# Fitting an antibody to a VRR-NUC domain

The surface this antibody covers is made of two helices with strands and loops beside them. One helix is rich in charged side chains, while the other borders a hydrophobic patch. They belong to the target, a VRR-NUC domain-containing protein from Pseudomonadota.

Target sequence: MMTVEKDIEKYLIKRAKEIGALVRKCQWVGHNHCPDRILMLPHMTLWVEVKAPKQKPRAGQQREHERMRQHGQWVTVVASRADVDCLIAKLNDSES

Starting antibody Fv: VH: QVQLQESGPGLVAPSQSLSITCTVSGFSLTDYSVNWVRQPPGKGLEWLGMITADGGTHYNSALKSRLSISKDNSKSQVFLKMNSLHTDDTARYYCAREDYQYLDYWGQGTTLTVSS VL: DIVLTQSPASLSASVGETVTITCRASGNDFSFAAWYQQKQGKSPQLLVYYDTRLADGVPSRFSGSGSGTQYSLKINSLQPEDFGSYYCQHNNNVRLTFGGGTKLEIK

Folding the sequences together gives this model.
């Protein structure tokens, strides 16, 4: 049975592919708290953490994501299909 | 219960330095970033800067040369220092906890008046 | 840097009316908006994050939306406790930017 988090992640993958993103599951070797997915577009790269509704990244994940942002990475979280739709709309508008 | 409380000098002369302390409870400074925001009388909110859980700092670029943020994790305190004060720095100063890029808990704020 | 333009600066409305406050970012940096409510003499409180998500305890008459660089906060059926100031927030990675605010007054 698919968890709510896994359903949201599957929806993210589907919608990202529809706009032409290359999507990969990510894991750090030797470190914790890698975001779940990387979305690669010709003009940008975005890291996405997937959570169940009403959940936020744990403290360790927040610290890792903050370090990634300090190194110029775009890192965000989605916790619903609606969040995914909003994210995809922003990516479609990024042609500038 | 998450709480933040600012304390500062209240009244300071121009050209002097400001030091405000934010004391937190109900969470650990090793888990959350803390931001500083000010609000001049009758005006809007202005972000000043932040300190991350790991101790990294970021500042409003217009104020960067005058600001310093530090913390003491064991005392649950975050410190804001601002040098070379002028009357435009008169405002209510807030500290606020960041929960993944949004400020979910705010202190009551402390008023700083910069006046001769 | 991203400039966040909020409108209107002030707004008068009656209890029971529906109002919309807007916020526009000067560029797209893939950020989501947040909204804060500040009642007279009080600290700001988080109302909406990720464009559309209500913070815990926020009534469902509040709703947020975003499209491209434009963000909106809608308040359906205004209640007496809704009057005060509203601020949008945008972030550019680690930096935060606030809109100029909207003062919502009873008509």

Numbering runs sequentially along each chain. Antibody residues are labelled heavy or light, and numbered residues without that label are the target's. Every structure and every effect on binding described here comes from computation, not from an experiment. Each step makes replacements in the incumbent, the best design so far.

## Step 1: heavy D54E/light V94P

The predicted verdict on heavy D54E/light V94P is essentially unchanged binding. Heavy Glu54, in CDR-H2, keeps the aspartate's salt bridge to the target's Arg67 and also rests against Arg63, so either acid seems to serve. Light Pro94 gives up the valine's faint contact with Arg69 and Gln70. Nearby, light Arg95 pairs with Glu66 and light Asn93 leaves Trp74. The starting design remains the incumbent.

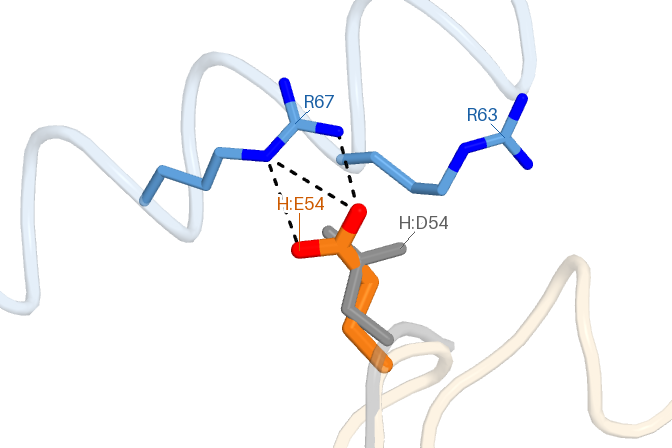
Heavy D54E beside Arg63 and Arg67, with the old side chain gray, the new one orange and the target's residues blue. In every panel, a dashed line is a polar contact in that particular model; the text counts only contacts that most of the models share.

## Step 2: light F30Y

If the antibody receives light F30Y, it is expected to bind about as strongly. Light Phe30, in CDR-L1, lies against Met44, Trp74, Lys90, Leu91 and Ser94, a largely hydrophobic patch. Tyrosine keeps those contacts and hydrogen-bonds to Ser94, to no evident benefit. The phenylalanine stays.

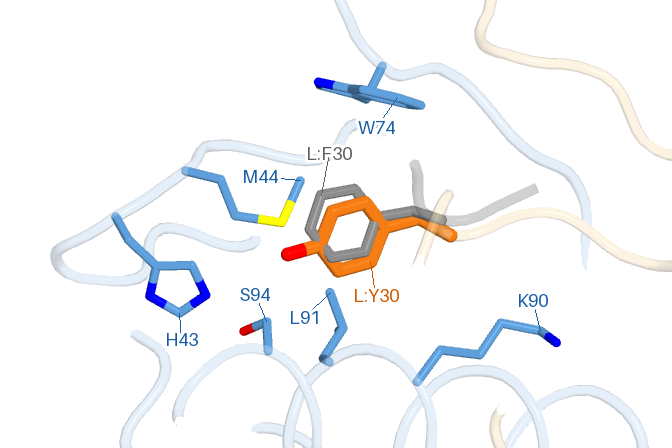
Light F30Y among the target's Met44, Trp74, Lys90, Leu91 and Ser94.

## Step 3: heavy Y100E/light N92K

The heavy Y100E/light N92K variant's modelled grip is tighter than before. In CDR-H3, heavy Glu100 keeps much of the tyrosine's packing and its hydrogen bond to His65, while the hydrogen bond to Arg69 becomes a salt bridge. Light Asn92 only grazed Trp74, and the lysine finds no steady partner. The new charge pair is a plausible cause, though neither replacement is tested alone. Both enter the incumbent.

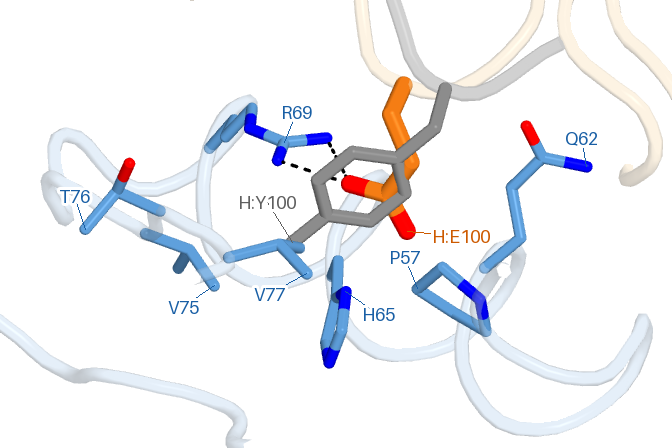
Heavy Y100E with the target's Pro57, Gln62, His65, Arg69 and Val77.

## Step 4: heavy D54S

Set against the incumbent, the heavy D54S variant is predicted to be a weaker binder. Serine loses the salt bridge to Arg67 and merely brushes Glu66, while heavy Tyr32 and heavy Glu100 each lose a contact with Gln62. Since glutamate was tolerated here, the missing negative charge is the likely problem. The aspartate stays.

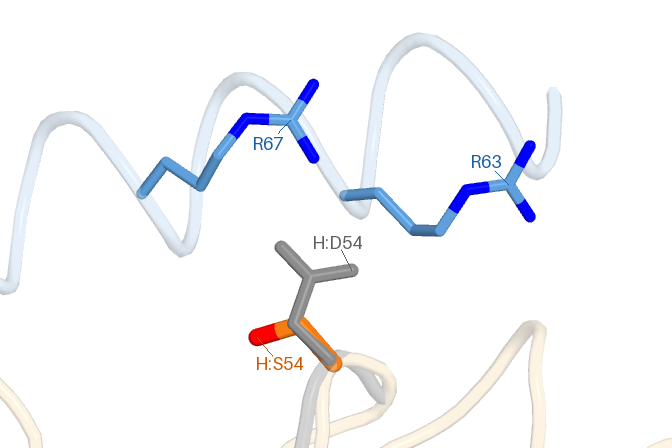
Heavy D54S next to the target's Arg63 and Arg67.

## Step 5: heavy Y32Q/D54Y

With heavy Y32Q/D54Y, the complex is expected to form less readily. Heavy Tyr54 packs against Gln70 and hydrogen-bonds to it, but the Arg67 salt bridge is gone again. Heavy Gln32 hardly reaches Gln62, where the tyrosine ring rested. The result fits a preference for an acid at heavy position 54, although either loss could contribute. Neither replacement is kept.

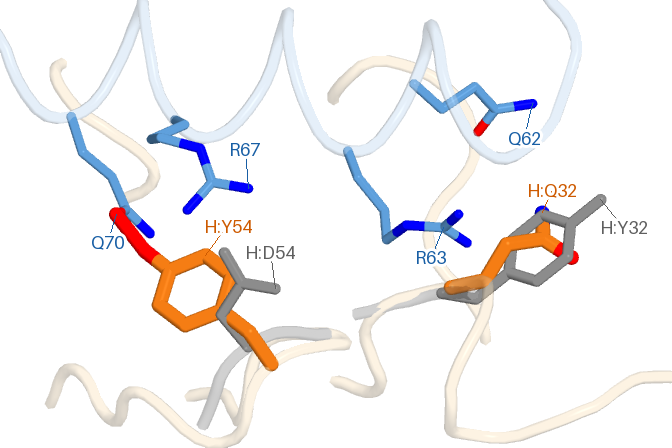
Heavy Y32Q/D54Y with the target's Gln62, Arg63, Arg67 and Gln70.

## Step 6: heavy Q101Y/light F30V

The computed verdict on heavy Q101Y/light F30V is sharply reduced binding. In the incumbent, heavy Gln101 lies against Arg69 and light Phe30 covers the hydrophobic patch. The variant cannot be placed reliably on the target, so its contacts are unknown. Tyrosine may crowd the first site, or valine may underfill the second. Both are dropped.

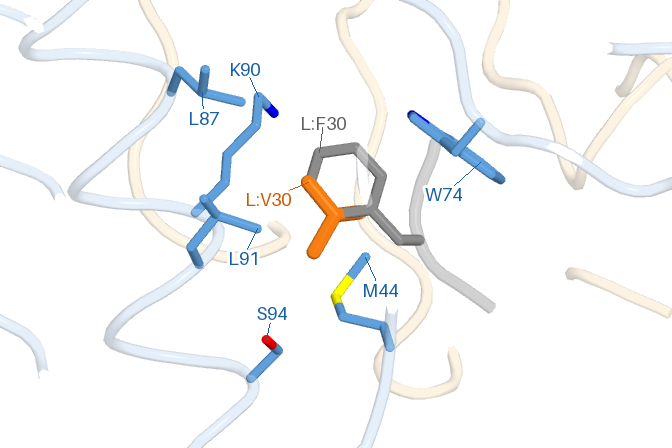
Light F30V with the target's Met44, Trp74, Lys90 and Leu91.

## Step 7: light V94P

Given light V94P alone, the antibody is predicted to bind about as strongly. In this incumbent, light Val94 of CDR-L3 packs against Arg69 and Gln70, whereas proline only skims Gln70. Contacts elsewhere come and go, perhaps cancelling out: heavy Asp104 gains a salt bridge to Lys56, for example, while light Tyr50 leaves Thr76. The incumbent stands.

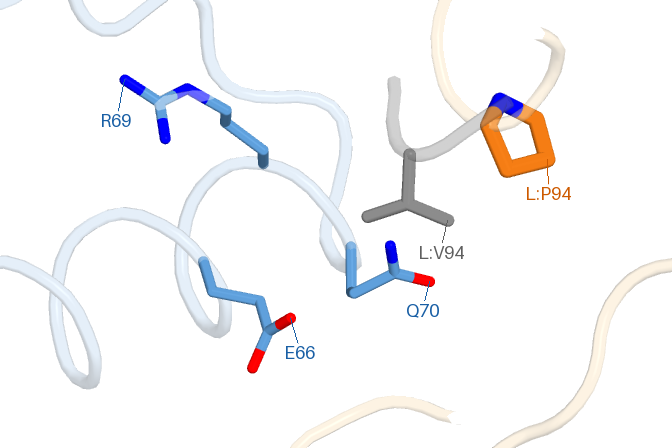
Light V94P near the target's Glu66, Arg69 and Gln70.

## Step 8: light F30Q/S31E

The light F30Q/S31E variant's predicted grip is far looser, and no dependable bound structure emerges. Glutamine puts a polar amide where phenylalanine met Met44, Trp74 and Leu91, probably a poor match. Light Ser31 holds Lys90 through a backbone hydrogen bond, which a larger, charged side chain might disturb. The two effects cannot be separated, and the pair is discarded.

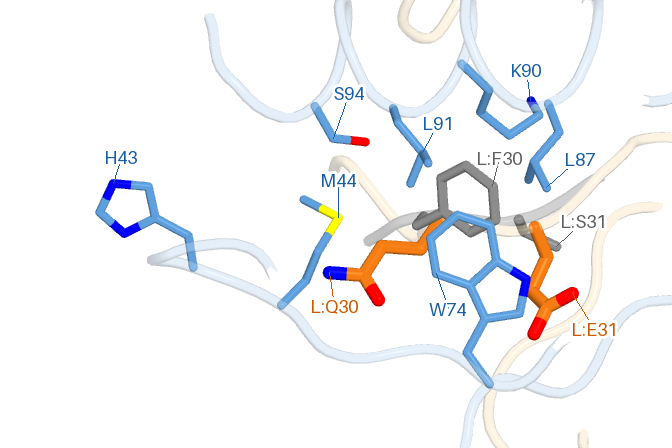
Light F30Q/S31E with the target's Met44, Trp74, Leu87, Lys90 and Leu91.

## Step 9: heavy E98N/light Y49D

Beside the incumbent, heavy E98N/light Y49D is modelled as a roughly equivalent binder. Heavy Glu98 sits near the like-charged Glu66; asparagine removes that pairing and just grazes Gln62. Light position 49, in the framework, has no steady contact before or after. Heavy Asp99 gains contacts with Lys56 and Gln62, but losses such as light Arg53's hydrogen bond to Val77 may offset them. Nothing is carried forward.

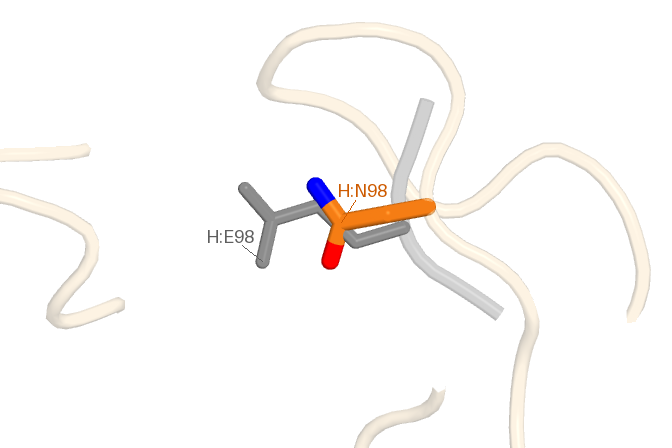
Heavy E98N, with no target residue close enough to be drawn.

## Step 10: heavy T52I/light F30Y

If the antibody undergoes heavy T52I/light F30Y, its complex is predicted to form less readily. Heavy Thr52 packs against Glu66, but isoleucine leans on Gln70 instead. Light Tyr30 keeps Met44 and Trp74 while trading Lys90 and Leu91 for Ser94. Light F30Y was neutral in step 2, which casts suspicion on the isoleucine, though that test used an earlier design. The incumbent is unchanged.

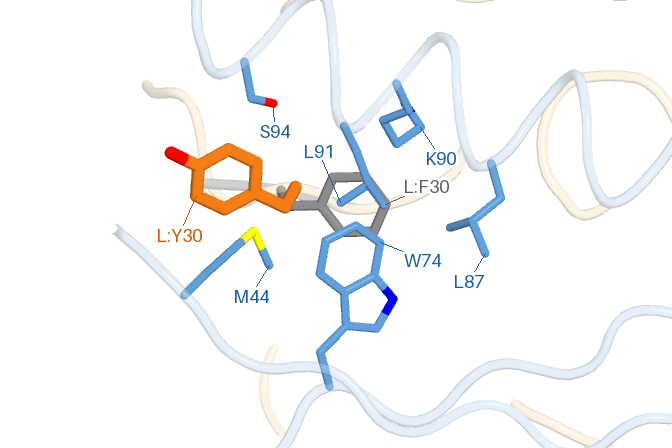
Light F30Y with the target's Met44, Trp74, Lys90, Leu91 and Ser94.

## Step 11: light S31D/R53Y

The predicted verdict on light S31D/R53Y is greatly reduced binding, with no trustworthy arrangement to inspect. Light Arg53, in CDR-L2, forms a salt bridge with Asp83 and a hydrogen bond to the backbone of Val77. Tyrosine cannot supply that positive charge. Light Ser31, beside Lys90, also becomes an acid again, so either replacement could be responsible. Both are set aside.

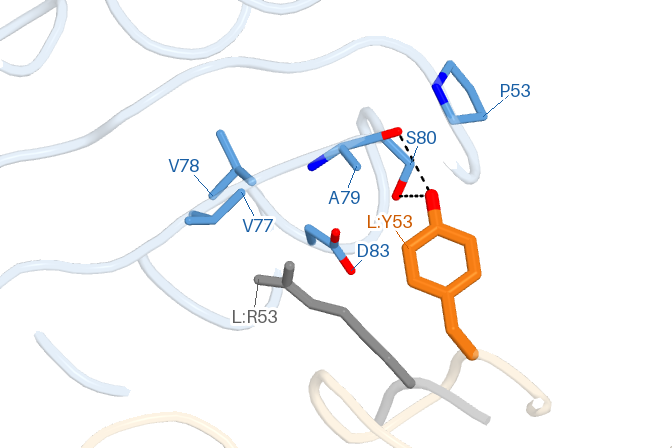
Light R53Y near the target's Val77, Val78, Ala79 and Asp83.

## Step 12: heavy D99E

Edited by heavy D99E, the antibody is expected to bind more strongly. Heavy Asp99, in CDR-H3, forms a salt bridge with Lys56, yet the longer glutamate makes only glancing contact with Lys56, Pro57 and Gln62. The gain belongs to this single replacement, but the contacts do not explain it. The variant becomes the incumbent.

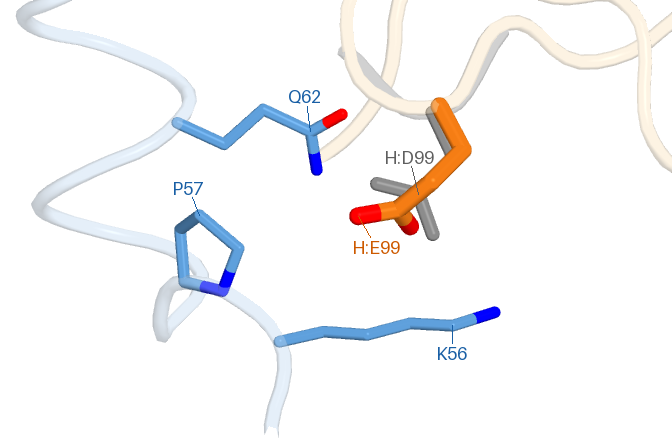
Heavy D99E beside the target's Lys56, Pro57 and Gln62.

## Step 13: heavy T30E/light F30I

The heavy T30E/light F30I variant's computed grip is tighter than before. Heavy Glu30, in CDR-H1, keeps the backbone hydrogen bond to Arg63 and brings a negative charge near that arginine, though no salt bridge appears. Light Ile30 retains Trp74 and Lys90, releases Met44 and Leu91, and picks up Ser94, so the patch apparently does not require an aromatic ring. The credit cannot be divided, and both replacements join the incumbent.

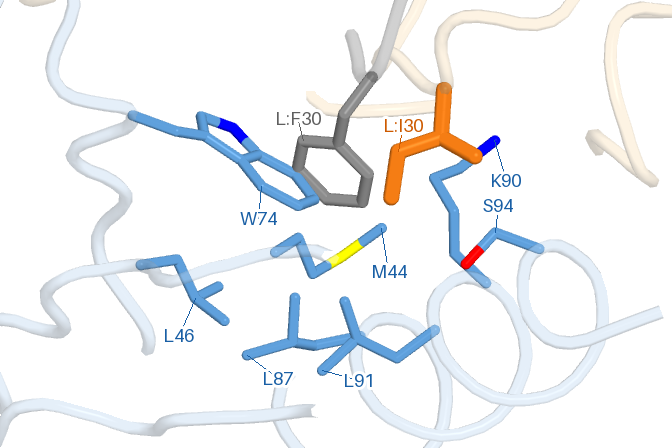
Light F30I among the target's Met44, Trp74, Lys90, Leu91 and Ser94.

## Step 14: heavy S33K/E98T

Set against the incumbent, heavy S33K/E98T is predicted to be a much weaker binder. The charges look attractive on paper, with a lysine added and an acid removed near Glu66. However, heavy Ser33 already hydrogen-bonds to Glu66, and a long lysine may not fit in its place. Without a credible bound structure, this remains a guess. Neither replacement is retained.

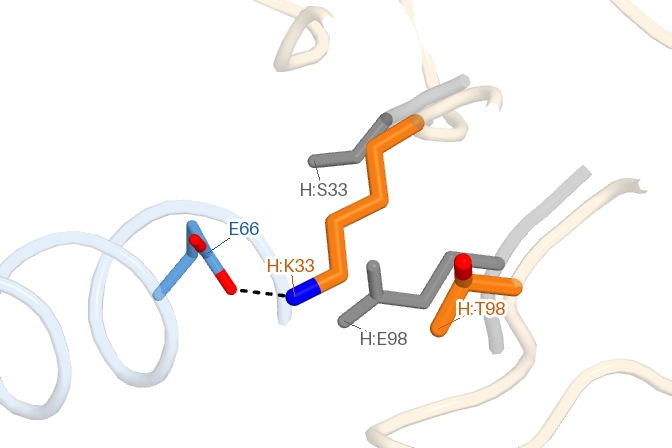
Heavy S33K/E98T with the target's Glu66.

## Step 15: light Y50E

With light Y50E, the complex is expected to form far less readily, and the variant's position on the target is uncertain. Light Tyr50, in CDR-L2, only brushes Arg69, Val75, Thr76, Val77 and Cys86, so its contacts give little warning. Perhaps the ring shelters this mostly uncharged surface, where an acid would be costly to bury. The tyrosine stays.

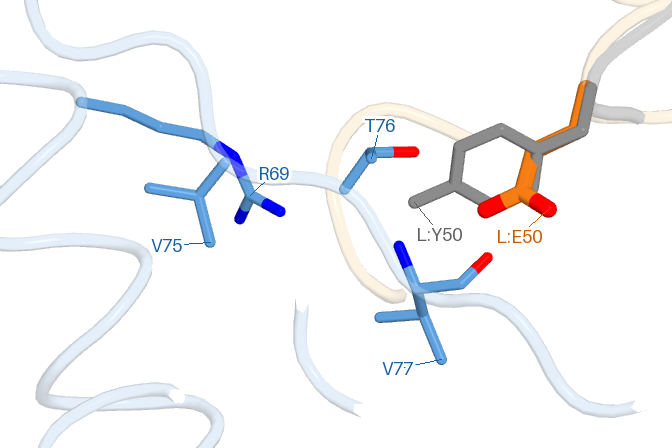
Light Y50E, laid onto the earlier design's pose, with the target's Arg69, Val75, Thr76 and Val77.

## Step 16: light F32L/R53E

The modelled verdict on light F32L/R53E is severely reduced binding, again without a reliable complex. Light Phe32 nestles against Trp74, Leu87 and Lys90, which leucine may cover less well. Glutamate at light position 53 would face Asp83 with a like charge where arginine made a salt bridge. Either could do the damage, and the incumbent holds.

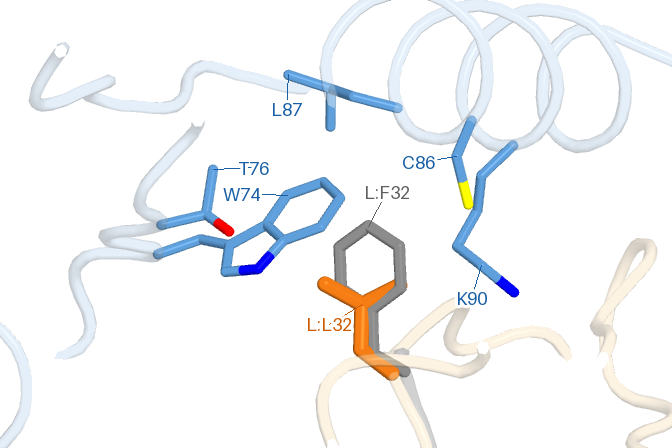
Light F32L, laid onto the earlier design's pose, with the target's Trp74, Cys86, Leu87 and Lys90.

## The final design

The best design is the incumbent from step 13, carrying heavy T30E/D99E/Y100E and light F30I/N92K. Its predicted binding is far better than the starting antibody's, although confidence in the modelled interface is only moderate.

Final sequence: VH: QVQLQESGPGLVAPSQSLSITCTVSGFSLEDYSVNWVRQPPGKGLEWLGMITADGGTHYNSALKSRLSISKDNSKSQVFLKMNSLHTDDTARYYCAREEEQYLDYWGQGTTLTVSS VL: DIVLTQSPASLSASVGETVTITCRASGNDISFAAWYQQKQGKSPQLLVYYDTRLADGVPSRFSGSGSGTQYSLKINSLQPEDFGSYYCQHNKNVRLTFGGGTKLEIK

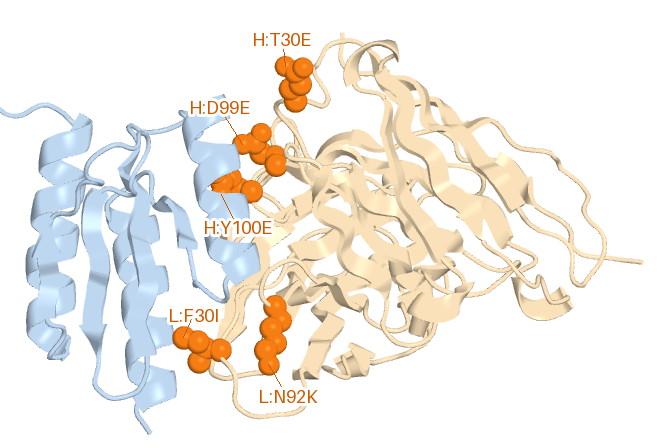
The whole final complex, with the target pale blue, the antibody pale orange and the side chains that differ from the start as orange spheres.

## What this target wants

On the heavy chain, the predictions favor acids facing the target's arginines: heavy Asp31 at Arg63, aspartate or glutamate at heavy position 54 for Arg67, and heavy Glu100 at Arg69. They also prefer glutamate to aspartate at heavy position 99, near Lys56, for reasons that remain unclear. Beside Glu66, the favored designs keep the small, polar heavy Ser33 and heavy Thr52.

On the light chain, they favor hydrophobic cover around Trp74, supplied by light Phe32 and by isoleucine or an aromatic residue at light position 30. Polar contacts frame that patch, with light Ser31 and light Asp51 holding Lys90, and light Arg53 pairing with Asp83.

The clearest changes to avoid, each tested alone, are trading the acid at heavy position 54 for serine and turning light Tyr50 into glutamate. Paired replacements add less certain warnings against removing light Arg53, placing an acid at light position 31, using valine or glutamine at light position 30, and adding bulk at heavy positions 33, 52 or 101. Negative charge appears to suit this target locally, where the heavy chain meets its basic side chains.